The starting design was an antibody Fv that sat against a largely helical surface of its target, a DUF1825 domain-containing protein from Caudoviricetes.

Target sequence: MSDFFKNEMVRGDIQEMAELQQYCMRAMMTFPALSPEKQYEYFDVLMTLIEKQKIFYTRLTLSDDEEAKEMLKSMRDGALLLGAEPGENLLEMFDDLLTKVEKMRAEAQRRMDA

Starting design: VH: QVQLQESGPGLVKPSETLSLTCTVSGFSASSYNVHWVRQAPGKGLEWLGVIYVSGSTGYNTPFTSRLTISVDTSKNQFSLKLSSVTAADTAVYYCARDGYGVLDHWGQGTLVTVSS VL: EIVLTQSPDFQSVTPKEKVTITCRASQSVGFYLHWYQQKPDQSPKLLIKHASLLASGIPSRFSGSGSGTDFTLTINSLEAEDAATYYCQQDKDSPWTFGQGTKLEIK

In silico complex, binder last:
Amino acid sequence: MSDFFKNEMVRGDIQEMAELQQYCMRAMMTFPALSPEKQYEYFDVLMTLIEKQKIFYTRLTLSDDEEAKEMLKSMRDGALLLGAEPGENLLEMFDDLLTKVEKMRAEAQRRMDA
Amino acid sequence: QVQLQESGPGLVKPSETLSLTCTVSGFSASSYNVHWVRQAPGKGLEWLGVIYVSGSTGYNTPFTSRLTISVDTSKNQFSLKLSSVTAADTAVYYCARDGYGVLDHWGQGTLVTVSS
Amino acid sequence: EIVLTQSPDFQSVTPKEKVTITCRASQSVGFYLHWYQQKPDQSPKLLIKHASLLASGIPSRFSGSGSGTDFTLTINSLEAEDAATYYCQQDKDSPWTFGQGTKLEIK
């Protein structure tokens, strides 16, 4: 069975992540022209997306499902393309990304307040 | 079960201050931007302003001298004060939650009539 | 200030027909354009976010398209419950602005 992907909460999380990804891709195309408020919003959405990806990754690692295993491989391959070390713990990678994006969000917030 | 509810006096005299409260539940007032929007009878929607999570505010140009938006996070409440009102300020007043740049949840609105 | 101009202001429509409402921005708003439905004596309800994404719980007969300055809300098979006033709204720049509204009535 692929009960993993039939789970209503899993399906809802996948849909939400897809919507957040679309927002981030579209906003990034015009990022330098965005107001400080919109730049802050971008990083806030990106942090939410990374948190949901981290939770989803954890669920994949606990599953016997073949489709879940294939998706897990795809996430690991994507991480390597983005500069992750071979064999790096992806949970550590997610935490590092959250830290970096949090700093960028804080900078955007300072520009909002200036 | 995100909910917002406006409250306040339904009748305000000209030249006085209109004062409204927006009580929220299902989310923390410290975690989302909240906007105020009004609608005069038979007219369209007019954005009044926003209070950001940071505590900063932004107001629509005609209202910058008369409008104050504030929050009391301990009470999960937002407030709107509009000074020196006239009959032109008669409207239904809404508070609405900002979900990534969209107003995804609105209160039911409260009618405020400015009349002597 | 970015002015949003909707067309038409009013439309009387037969059930099951396709309805198209347009919103034109005075300057580019990118994808930061949203649509709301307001039925008589009700608060506005989010329909479409970010030009084309259906909000939660909104029927699939509603769709949105466009980017930049020209946007369209489409109702592919109008139902009686769709009689309402429709507003576009931009959040690209402060102040946030709404279109003047398009009222749909059933013939």

The structures and the direction of each binding change were computed, and none was checked by measurement. Residues are numbered sequentially along each chain, not by an antibody scheme.

Heavy-chain Y100 in CDR-H3 rested on target V45 and hydrogen-bonded to T48, while heavy-chain Y52 lay against target E37 and M112. Light-chain F31, Y32 and H50 covered target Y23, R26, A27, L34 and K38. Light-chain K49 and D91 formed salt bridges with target E19 and K38, respectively. This design was the first reference, the best so far against which a variant was judged.

Under heavy-chain G58K, predicted binding to the target was better. The CDR-H2 glycine had made no lasting contact, whereas lysine reached target E37 and formed a salt bridge. Pairing that acid with a long, positive side chain probably explained the gain, and this variant became the reference.

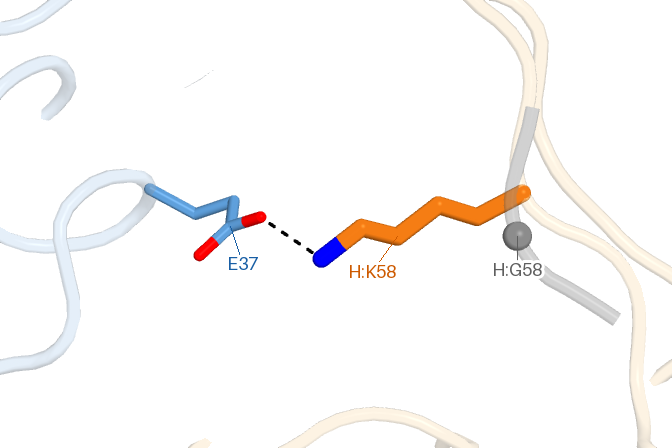
Heavy-chain G58K beside target E37, with the old residue in gray, the new in orange and the target in blue. Here and below, any dashes link polar atoms that lie close in one sampled model; the description keeps to bonds found in a majority of the models.

With light-chain K92S, the design was predicted to rank alongside the reference. The CDR-L3 lysine had only grazed target S35 and K38. Serine made a backbone hydrogen bond with S35, and light-chain Y32 gained a hydrogen bond to target Y23. These additions brought no clear benefit, so the mutation was left behind.

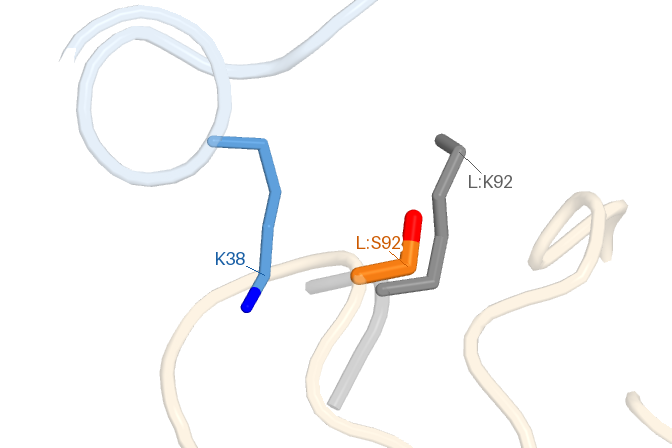
Light-chain K92S, shown with target K38.

Light-chain Y32F was expected to leave binding about unchanged. Phenylalanine kept this CDR-L1 position against target L34 and K38 and added Y23, although light-chain D91 lost its packing and backbone hydrogen bond with K38. The hydroxyl appeared dispensable while the ring remained. The reference kept tyrosine.

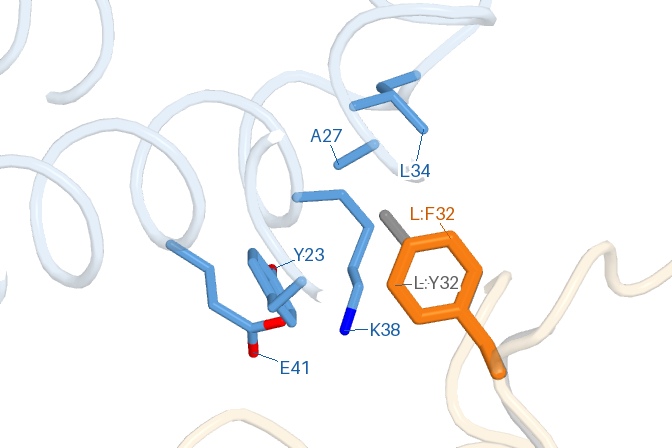
Light-chain Y32F among target Y23, A27, L34, K38 and E41.

Under heavy-chain Y52R and Y100I with light-chain H50V, the modelled interface became far weaker. In the reference, Y52 had touched target E37 and M112, Y100 had engaged target E41, V45 and T48, and H50 had met target Y23 and R26. The variant could not be placed reliably, so its contacts were unknown. Losing three rings plausibly removed too much packing, but no single mutation could be blamed, and none was kept.

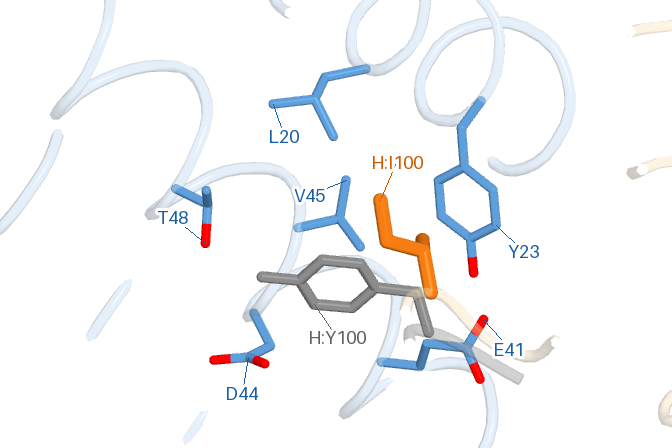
Heavy-chain Y100I, with target L20, Y23, E41, D44, V45 and T48.

Light-chain L53I gave no real change in computed affinity. The CDR-L2 leucine had leaned on target Q22, and isoleucine touched both Q22 and E19. These equally sized hydrophobic side chains seemed interchangeable here, and leucine stayed.

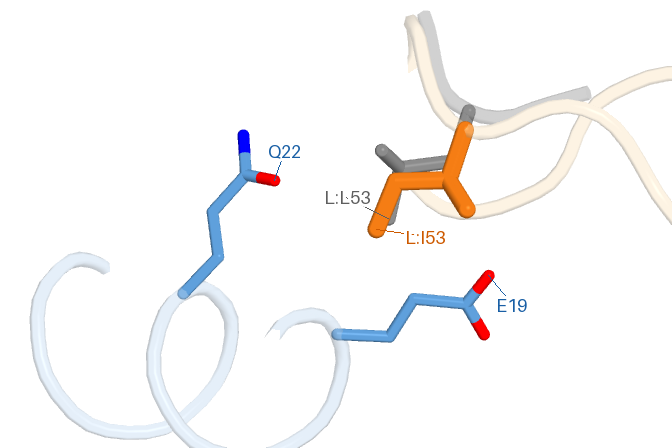
Light-chain L53I next to target E19 and Q22.

Modelling heavy-chain V53Y with light-chain F31Q and D91N suggested much poorer binding. V53 had lacked a stable contact, but F31 had covered target Y23, R26 and A27, and D91 had paired with target K38. No dependable bound arrangement emerged. Removing the ring and the charge may have been costly, though their effects could not be separated from that of the added tyrosine. The reference stood.

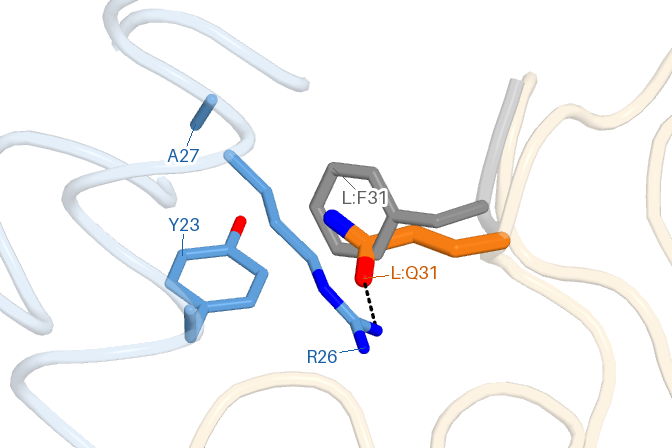
Light-chain F31Q, with target Y23, R26 and A27.

Under heavy-chain K58S, predicted binding was worse. Serine, short and neutral, lost the salt bridge to target E37 and found no steady replacement. Both glycine and serine had now ranked below lysine, supporting the inference that the charge pair mattered. Lysine was retained.

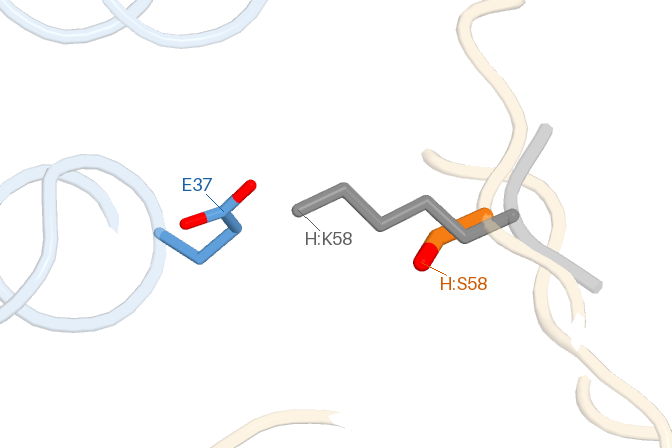
Heavy-chain K58S beside target E37.

With light-chain S52D, the design was predicted to rank above the reference. The CDR-L2 serine had scarcely reached target R26, whereas aspartate formed a salt bridge with it. A complementary charge had apparently turned a marginal contact into a useful one, and the mutation joined heavy-chain G58K in the reference.

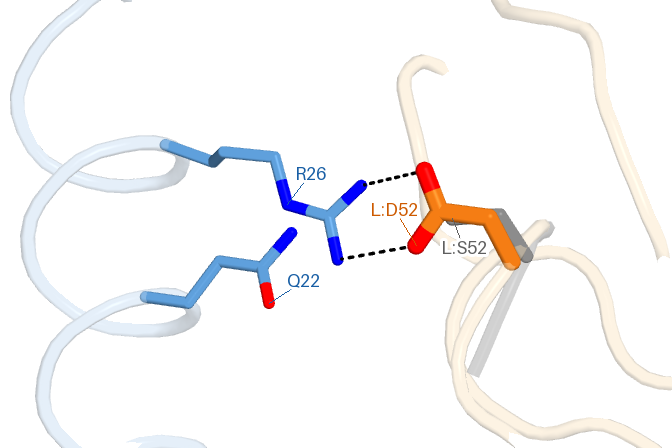
Light-chain S52D near target Q22 and R26.

Heavy-chain V102A was expected to make little difference to binding. Neither residue at this CDR-H3 position held a contact with the target, which probably explained the tolerance, even though heavy-chain Y100 lost its packing against target D44. Valine remained.

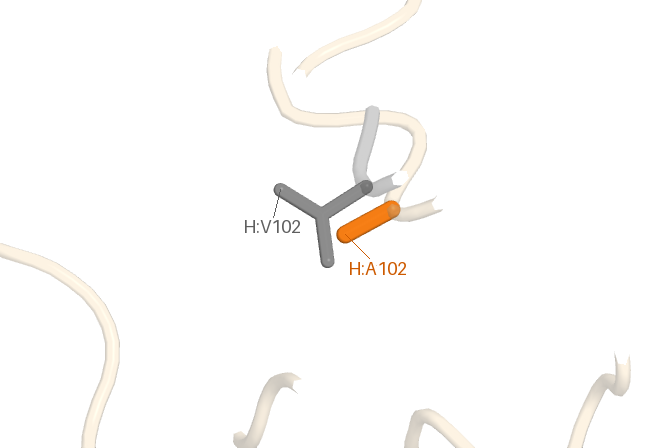
Heavy-chain V102A, with no target residue near enough to draw.

Under heavy-chain G99V and Y100W with light-chain L53V, the modelled interface became stronger. Y100 had lain against target L20, E41, D44 and V45 and hydrogen-bonded to T48. Tryptophan covered L20, E41, V45 and T48 and hydrogen-bonded to D44 instead. Heavy-chain position 99 made no steady contact before or after, while light-chain V53 kept target E19 but gave up Q22. The larger ring may have suited this helical patch, or V99 may have stiffened the loop, but no mutation was tested alone. All three entered the reference.

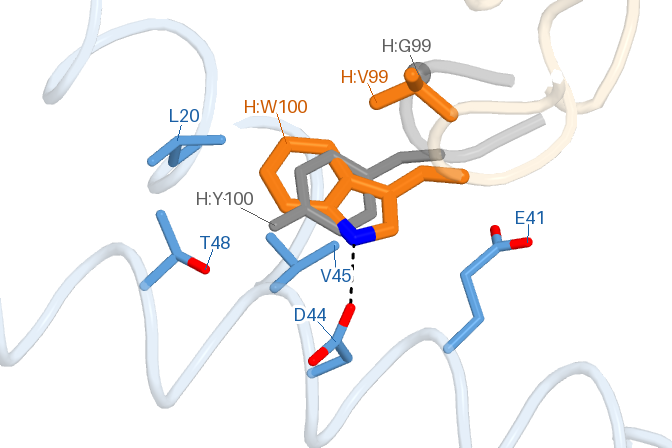
Heavy-chain Y100W and G99V, with target L20, E41, D44, V45 and T48.

Heavy-chain S54V with light-chain F31Y and D52E gave a loss in computed affinity. S54 had only brushed target Q109 and D113, and valine settled against Y40, Q109 and M112. E52 preserved aspartate's bonds to target Q22 and R26. However, Y31 held only target R26, losing Y23 and A27. Light-chain K49 also lost its salt bridge to target E19, and light-chain H50 its backbone hydrogen bond with R26. These losses seemingly outweighed the new packing, and the set was dropped.

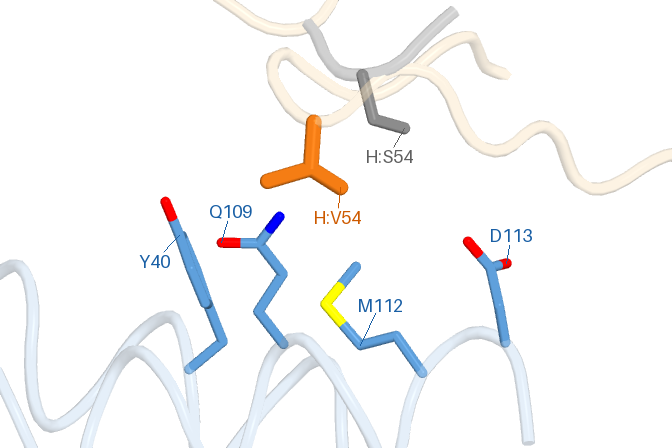
Heavy-chain S54V among target Y40, Q109, M112 and D113.

With heavy-chain K58R and W100Y plus light-chain V53I, the design was predicted to rank level with the reference. Arginine kept the salt bridge to target E37 and added a hydrogen bond to the M112 backbone. Tyrosine moved the hydrogen bond from target D44 back to T48, and isoleucine touched target E19 as valine had. Elsewhere, light-chain D91 gained packing against target K38, while heavy-chain D98 came near the similarly charged target E41. Gains and losses may have cancelled, or each swap may have mattered little, a reason not to credit tryptophan alone for the earlier gain. The reference was unchanged.

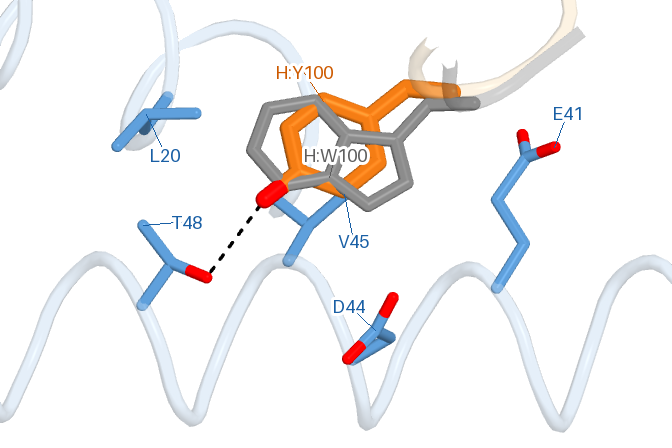
Heavy-chain W100Y, with target L20, E41, D44, V45 and T48.

Modelling light-chain Y32E suggested far poorer binding. Tyrosine had spanned target Y23, L34 and K38. Of these, glutamate kept only K38, forming a salt bridge but also approaching the negative target E41. Light-chain K49 lost its bridge to target E19, and light-chain D91 its backbone hydrogen bond with K38. Since phenylalanine had been tolerated, the missing ring and charge repulsion were the likely causes. Tyrosine stayed.

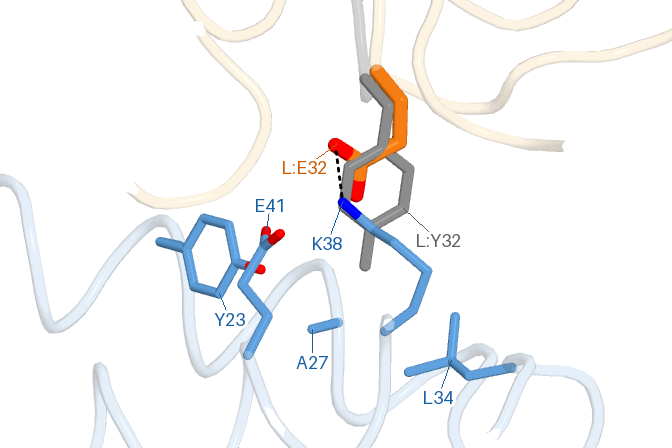
Light-chain Y32E among target Y23, A27, L34, K38 and E41.

Under heavy-chain G101D, predicted binding was far worse. Glycine had made a backbone hydrogen bond with target E41. Aspartate lost that bond and pressed its own negative charge against E41, a cost that its new salt bridge to target K38 apparently could not repay. Glycine was kept.

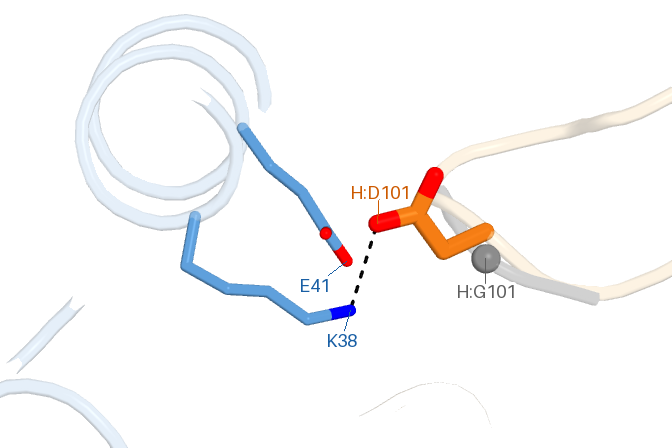
Heavy-chain G101D beside target K38 and E41.

Heavy-chain W100F was expected to leave binding much as it was. Phenylalanine gave up the packing with target E41 and the hydrogen bond to D44, yet lay against L20, D44, V45 and T48. Aromatic coverage therefore seemed more important here than a particular hydrogen bond. The reference kept tryptophan.

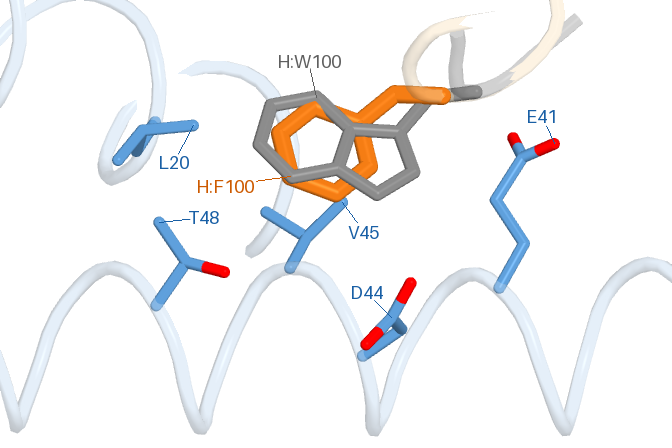
Heavy-chain W100F, with target L20, E41, D44, V45 and T48.

The best design overall carried heavy-chain G58K, G99V and Y100W with light-chain S52D and L53V. Its interface was modelled with confidence, and its predicted binding was far better than that of the start.

Final design: VH: QVQLQESGPGLVKPSETLSLTCTVSGFSASSYNVHWVRQAPGKGLEWLGVIYVSGSTKYNTPFTSRLTISVDTSKNQFSLKLSSVTAADTAVYYCARDVWGVLDHWGQGTLVTVSS VL: EIVLTQSPDFQSVTPKEKVTITCRASQSVGFYLHWYQQKPDQSPKLLIKHADVLASGIPSRFSGSGSGTDFTLTINSLEAEDAATYYCQQDKDSPWTFGQGTKLEIK

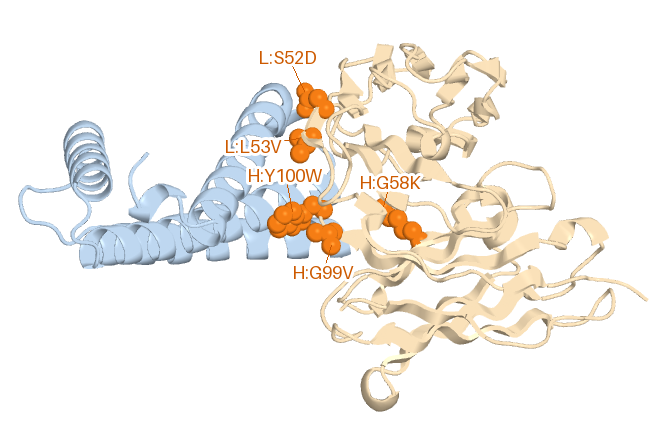
The whole final complex, with the target in pale blue, the binder in pale orange and side chains that differ from the start as orange spheres.

For this target, the predictions favored aromatic packing supported by well-placed charges. They preferred a long, positive side chain at heavy-chain 58, facing target E37, and aspartate at light-chain 52, facing target R26. Heavy-chain 100 suited an aromatic ring over target L20 and V45, and light-chain 32 accepted tyrosine or phenylalanine against target Y23, L34 and K38. The best design also retained light-chain F31 and H50 around target Y23 and R26, and the salt bridges of light-chain K49 and D91, though none of these was tested alone.

The predictions argued against removing several interface rings together, and against putting an acid at light-chain 32 or in place of heavy-chain G101. Target K38 offered a salt bridge at both sites, but an acid that reached it also came close to E41.